# Reading a nanobody interface against a Thermoproteus histidine kinase

One glutamate dominates this site. It sits in a short helix of the target, a histidine kinase from Thermoproteus (the sequence may be only one of its domains), and several binder residues converge on it. The binder is a nanobody, numbered here sequentially along the chain.

Target sequence: MKAGAIAKRPAIVVESGTTIEEAARIMAERRIGFLPVVSAGKLIGVISERDIVRAVASGVPPTAPVDEVMSREVVTVNFNDDVEAVWSLMREMDIRHIVVMRGDEIYGVISIRDFLAERIALGRLAQSPS

Starting binder sequence: EVQLVESGGGVVQPGGSLRLSCVASRINVEYRTMAWYRQTPGNQRDWLATIYSDGTTKYADSVKGRFTVSRDNAKNTVYLQMNSLRPEDTALYYCRDSNDGYWGQGTLVTVSS

Computed backbone of the complex, before any changes:
């Protein structure tokens, strides 16, 4: 199974300079916890609900840009990568969301919740509750 | 244990210039995203400028062209050069380590005639 098969599409992204308040509004309205951040069509960072919580807790105002609080060390995978390799990477890097690329295009996003839901559907849940 | 110590604030006339310094300890500014904010009484802090580990910079529209953020890695120091100062630039100025969320104590800038 390939990363592209479990990725949520389309990826909802925000532009560099978007305020953390607007990013939070998008997350709430779209019921998502993770946004790639782009500048001139290029992926430059990622911001999660946890990043926003940490920002608020540390005194960052809601008018600050996402750029100030986002992770710039972006980990990506290719839509053709095997899901077991993606899972191993997410565990090794202790990350809950990952961006899936196809060439230069942001193809989609995988969350650890979505990944586990697909593994359960493919047979993992049938083993757990015995 | 991380400390950010701002200095260089003071009283200056409109149109004047100041350079603020932020000396860091227990972190290396070269590998950090460092930012400047300011705050007036009764208001939230306003973001002003950021310098990234790769040396790129970003500015709030209100200060773009007037303020310049820079760093000296050998002195583990981040600077804010403030030119063409206006009365509305009067505030307490803070340095921040954006990676870990540490704040300095602030340095006061007063712009008045």

The structures and the binding outcomes alike were computed with a structure prediction model; nothing was measured in the lab.

That glutamate is the target's Glu68. In the starting model, the binder's Arg96 formed a salt bridge with it, Tyr37, Thr50 and Ser98 hydrogen-bonded to it, and Trp47 packed against it. Around it lay three other features of the target: a second acid, Asp67; a basic residue, Arg72; and a proline-rich loop with Pro61, Pro62 and Pro65. The binder's Lys58 paired with Asp67, while its Tyr52 and Asp54 met Arg72. Each design below was compared with the running best, which at the outset was the starting binder.

## Serine 98 to lysine

Substitution: serine 98 to lysine. Predicted binding: far weaker than the running best, which stayed as it was. Ser98 lies in CDR3, where its small side chain had hydrogen-bonded to the target's Glu68. The model found no placement for the lysine design that it trusted, so no new contacts can be read. Opposite charges might have seemed promising here, but lysine is much longer than serine, and its bulk may not have fitted.

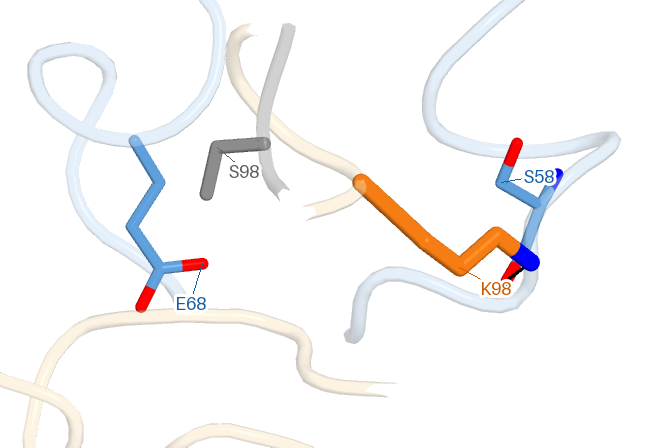
Serine 98 to lysine beside the target's Ser58 and Glu68, with the old side chain in gray, the new one in orange and target residues in blue. The close-ups each come from a single predicted structure, whose polar contacts are dashed; some don't hold up in repeat predictions, and the text doesn't count them.

## Arginine 96 to serine

The model suggested that changing arginine 96 to serine left affinity for the target far lower than before, and the substitution was dropped. Arg96, also in CDR3, had formed a salt bridge with Glu68, hydrogen-bonded to Ser58 and packed against Val60. With serine there, the model again reached no dependable pose. Serine is short and uncharged, so it could not have replaced the salt bridge, which probably accounts for much of the loss.

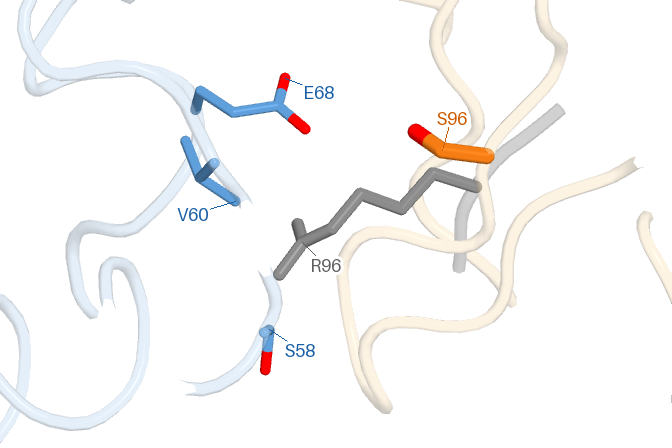
Arginine 96 to serine, shown with the target's Ser58, Val60 and Glu68.

## Tyrosine 52 to glutamine, lysine 58 to glutamate, serine 98 to lysine

Let's talk about tyrosine 52 to glutamine, lysine 58 to glutamate and serine 98 to lysine, made together. The combination was predicted to hurt binding badly, and the running best stood. In CDR2, Tyr52 had packed on Arg72, and Lys58 had paired with Asp67 and hydrogen-bonded to Ser16. The new interface could not be modelled with confidence. Glutamate at 58 would put a negative charge where a positive one had faced Asp67, a likely source of repulsion. Still, lysine 98 had already done great harm alone, so the other two substitutions cannot be judged from this design.

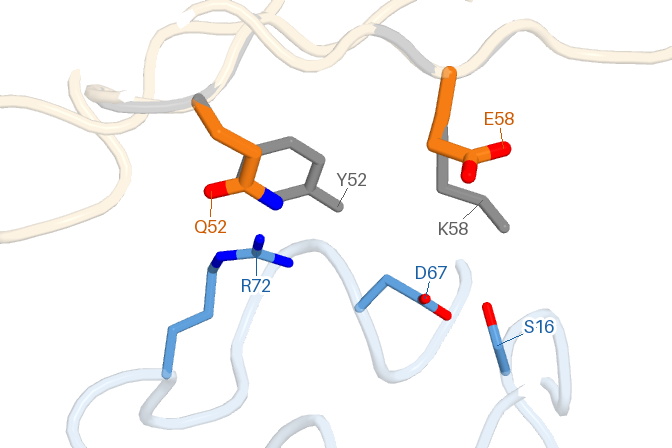
Tyrosine 52 to glutamine and lysine 58 to glutamate, laid onto the earlier design's pose near the target's Ser16, Asp67 and Arg72.

## Lysine 58 to methionine

Lysine 58 to methionine made predicted binding stronger, and this design became the running best. Lys58 had held a salt bridge with Asp67 and a hydrogen bond to Ser16. Met58 gave up both, but it packed against Pro65 as well as Asp67. Elsewhere, Gln44 lost its packing on Pro61 and Thr50 its hydrogen bond to Glu68. On a simple tally of polar contacts this should have cost something. One plausible reading is that methionine's greasy, uncharged side chain suited the proline better than lysine did.

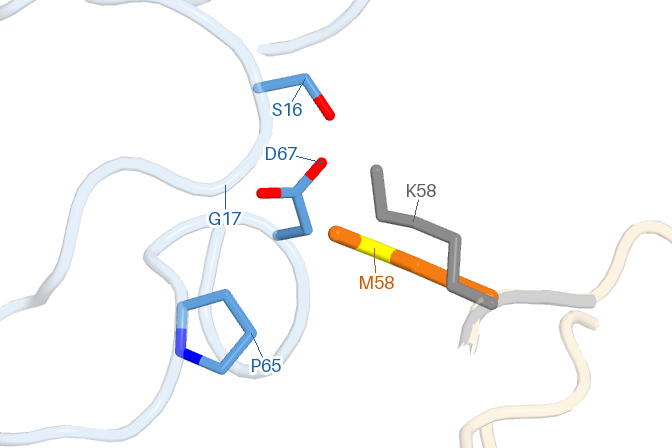
Lysine 58 to methionine near the target's Ser16, Gly17, Pro65 and Asp67.

## Asparagine 99 to aspartate

Given asparagine 99 to aspartate, the model expected diminished binding, so the running best, with Met58, was kept. Position 99 is in CDR3, and neither side chain made a steady contact with the target. Thr50 regained its hydrogen bond to Glu68, while Trp47 lost its packing there. Those mixed shifts do not clearly explain the result.

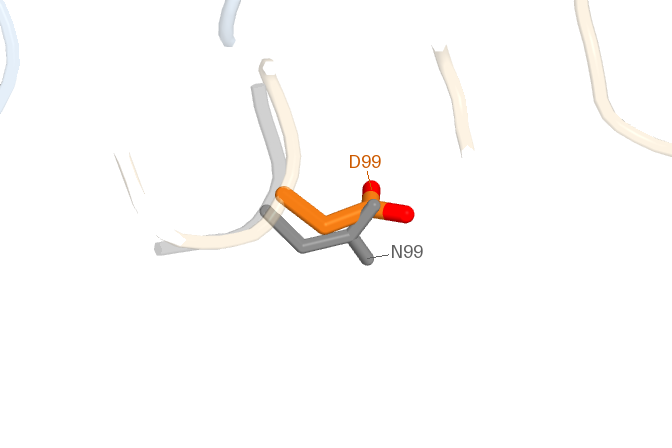
Asparagine 99 to aspartate, with no target residue close enough to be drawn.

## Aspartate 54 to glycine, arginine 96 to tyrosine, serine 98 to aspartate

Logged together: aspartate 54 to glycine, arginine 96 to tyrosine and serine 98 to aspartate. Predicted affinity for the target worsened greatly, and none of the three was kept. In the running best, Asp54 had formed a salt bridge with Arg72, Arg96 one with Glu68, and Ser98 a hydrogen bond to Glu68. The model offered no pose worth trusting for the replacements. The set removed a positive charge facing Glu68 and added a negative one nearby, so repulsion may have contributed, though the shares of the three cannot be separated.

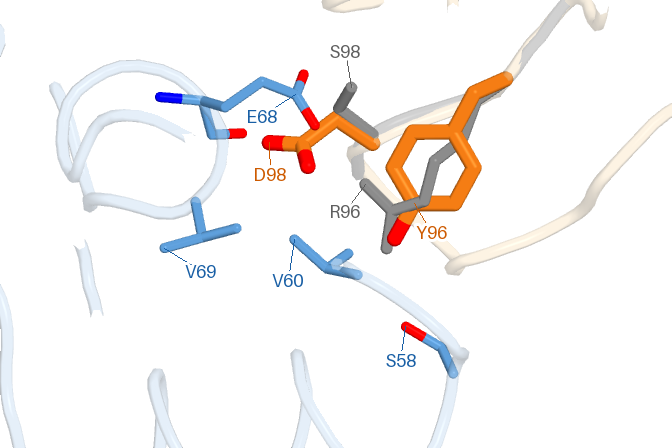
Arginine 96 to tyrosine and serine 98 to aspartate, laid onto the earlier design's pose near the target's Ser58, Val60, Glu68 and Val69.

## Alanine 35 to glycine

Substitution: alanine 35 to glycine. Predicted binding: weaker than the running best, which was retained. Ala35, in CDR1, had only a marginal contact with Glu68, and Gly35 had the same. Other contacts actually increased: Trp47 and Thr50 each hydrogen-bonded to Glu68, and Trp103 packed on Gly59. The contacts therefore do not explain the loss. Glycine does loosen a backbone, which may have mattered.

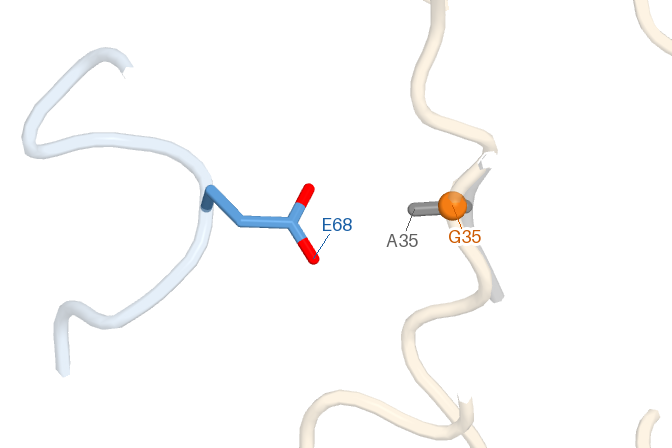
Alanine 35 to glycine near the target's Glu68.

## Asparagine 28 to isoleucine

The model suggested that asparagine 28 to isoleucine left affinity about where it was, and the substitution was not carried forward. Position 28, in CDR1, had no steady contact with the target before or after. Exchanging a polar side chain for a greasy one there seems to have had little to act on.

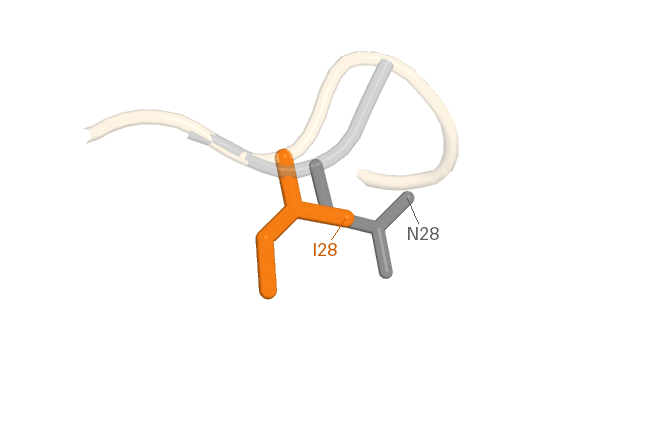
Asparagine 28 to isoleucine, with no target residue close enough to be drawn.

## Tyrosine 52 to tryptophan

Let's talk about tyrosine 52 to tryptophan. It was predicted to help binding, and it joined Met58 in the running best. By this stage Tyr52 packed on Arg72 and its side chain hydrogen-bonded to the backbone of Asp67. Trp52 lost that hydrogen bond but packed on both Asp67 and Arg72. Tryptophan's larger aromatic surface may have more than repaid the lost bond.

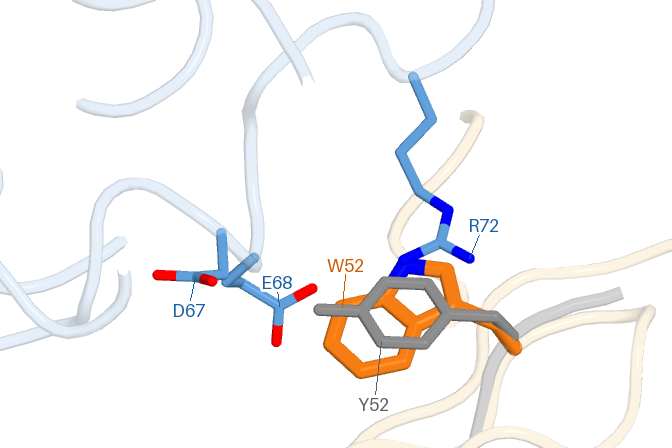
Tyrosine 52 to tryptophan near the target's Asp67, Glu68 and Arg72.

## Threonine 33 to tyrosine, tryptophan 52 to alanine, asparagine 99 to aspartate

Threonine 33 to tyrosine, tryptophan 52 to alanine and asparagine 99 to aspartate, taken together, made predicted binding stronger. All three entered the running best, replacing the tryptophan just gained. Thr33, in CDR1, had only grazed Glu68; Tyr33 packed on Met70 and Arg72. Ala52 made no steady contact, and Asp99 formed a salt bridge with Arg72, while Asp54 lost its own.

Closer to Glu68, Arg96 exchanged its hydrogen bond to Ser58 for one to the glutamate's backbone, and Ser98 added packing on Glu68. Gln44 lost its contact with Pro62. A fair inference is that Tyr33 took over the aromatic role at Arg72 that Trp52 had filled, but this design alone cannot divide the credit. Aspartate 99 had weakened predicted binding when tried by itself, without that salt bridge.

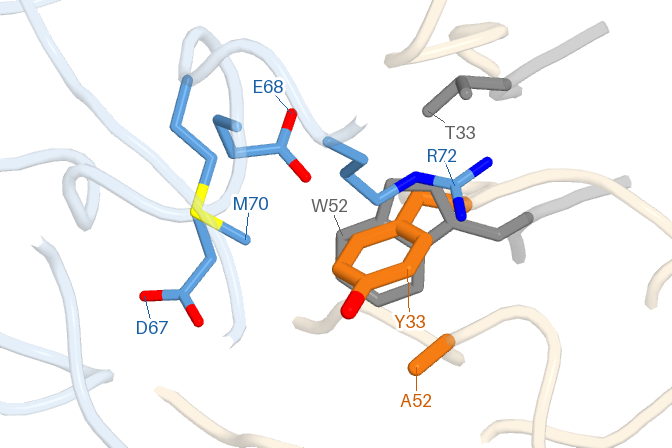
Threonine 33 to tyrosine and tryptophan 52 to alanine near the target's Asp67, Glu68, Met70 and Arg72.

## Serine 98 to lysine, on the newer background

Given serine 98 to lysine in this changed setting, the model expected greatly diminished binding, and the running best held. Ser98 now both hydrogen-bonded to and packed on Glu68. As before, no reliable pose emerged for the lysine. Its length remains the simplest suspect, since its charge alone should have suited Glu68.

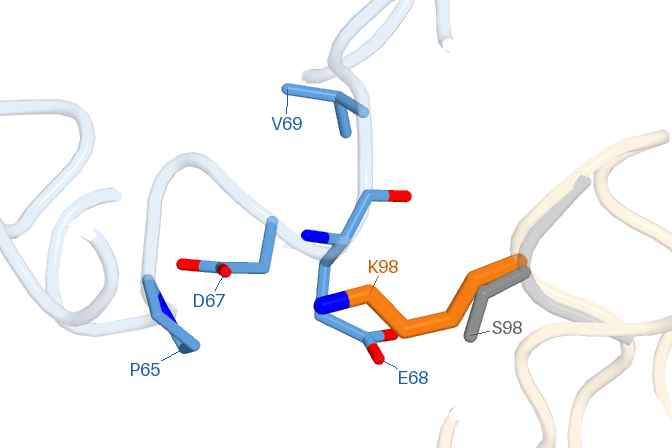
Serine 98 to lysine, laid onto the earlier design's pose near the target's Pro65, Asp67, Glu68 and Val69.

## Threonine 50 to tyrosine

Logged: threonine 50 to tyrosine. Predicted affinity for the target worsened greatly, and threonine stayed. Thr50, in CDR2, had hydrogen-bonded to Glu68. Tyr50 packed on Asp67 instead, and Ser98 lost its packing on Glu68. The much bulkier ring probably disturbed a closely fitted patch around the glutamate.

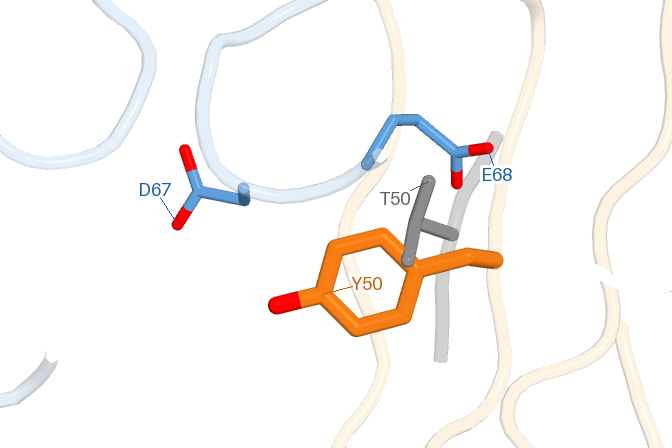
Threonine 50 to tyrosine near the target's Asp67 and Glu68.

## Tyrosine 33 to glycine

Substitution: tyrosine 33 to glycine. Predicted binding: far weaker than the running best, which kept its tyrosine. Tyr33's packing on Met70 and Arg72 vanished, since glycine has no side chain to supply it, and Ser98 again lost its packing on Glu68. This isolated Tyr33's importance in the current background, where position 52 was already alanine.

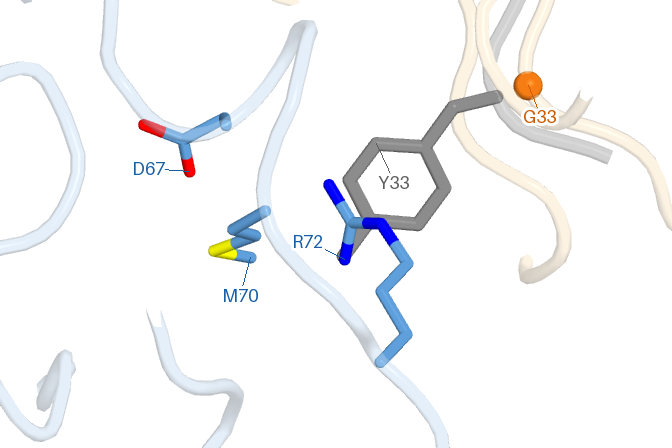
Tyrosine 33 to glycine near the target's Asp67, Met70 and Arg72.

## Tyrosine 31 to glutamate

The model suggested that tyrosine 31 to glutamate left affinity about where it was, and the running best did not change. Tyr31, in CDR1, had made only a slight contact with Arg72. In the new design, residue 31 hydrogen-bonded to Arg72 through its backbone, not through the new acidic side chain. That may be why the added charge brought no visible benefit.

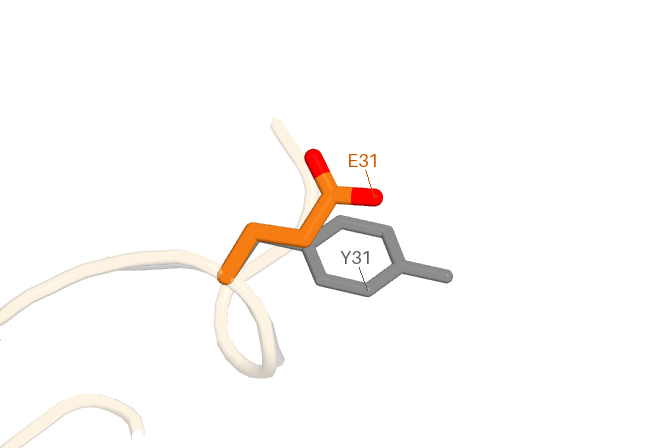
Tyrosine 31 to glutamate, with no target residue close enough to be drawn.

## Alanine 35 to glutamate, arginine 96 to aspartate, aspartate 99 to glutamate

Let's talk about alanine 35 to glutamate, arginine 96 to aspartate and aspartate 99 to glutamate. Together they were predicted to hurt binding severely, and none was kept. Arg96 had formed a salt bridge with Glu68, and Asp99 one with Arg72. No trustworthy pose was found for the new side chains. Reversing the charge at 96 would set acid against acid, a likely problem, but the separate effects remain unknown.

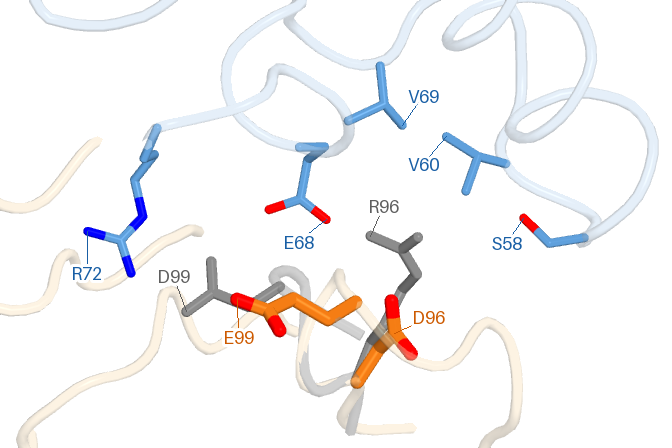
Arginine 96 to aspartate and aspartate 99 to glutamate, laid onto the earlier design's pose near the target's Ser58, Val60, Glu68, Val69 and Arg72.

## The overall best

The best design overall was the one carrying tyrosine 33, alanine 52, methionine 58 and aspartate 99. Its predicted binding was far stronger than the starting binder's, and its interface was modelled with confidence.

Final binder sequence: EVQLVESGGGVVQPGGSLRLSCVASRINVEYRYMAWYRQTPGNQRDWLATIASDGTTMYADSVKGRFTVSRDNAKNTVYLQMNSLRPEDTALYYCRDSDDGYWGQGTLVTVSS

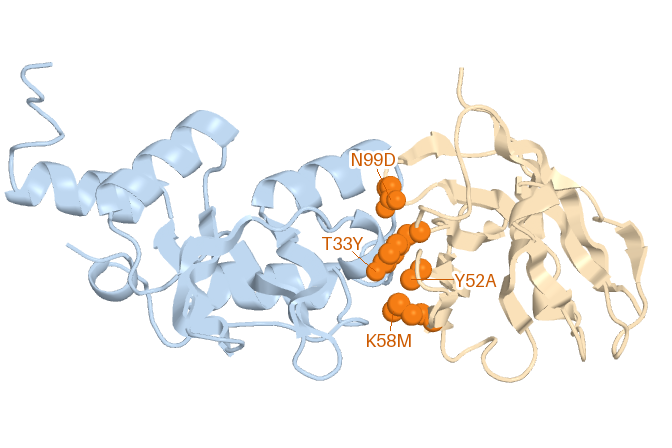
The whole final complex, with the target in pale blue, the binder in pale orange and the side chains that differ from the start as orange spheres.

## What this target wants from a binder

The predictions favor a binder that surrounds Glu68 with complementary, well-fitted side chains. Position 96 wants arginine: serine there was very costly, and designs that put tyrosine or aspartate there fared no better, though each carried other substitutions. Position 98 wants a small polar serine; lysine failed on two backgrounds despite its favorable charge. Position 50 likewise favors threonine over bulky tyrosine. Tyr37 and Trp47 also meet Glu68, but neither was varied.

Beside Pro65 and Asp67, position 58 favors methionine over lysine, so an obvious salt bridge is not always the better choice. Near Met70 and Arg72, an aromatic side chain appears valuable. Tryptophan at 52 improved on tyrosine while position 33 was threonine; once tyrosine occupied 33, alanine at 52 was compatible with a better design, and removing Tyr33 was very costly.

Aspartate at 99 depends on its setting: it was unfavorable alone, yet part of a successful combination in which it paired with Arg72. Alanine at 35 is best left in place, although its contacts do not show why. Positions 28 and 31 tolerated the single changes tried. Above all, the predictions advise against losing the positive charge at 96 or crowding the small residues around Glu68.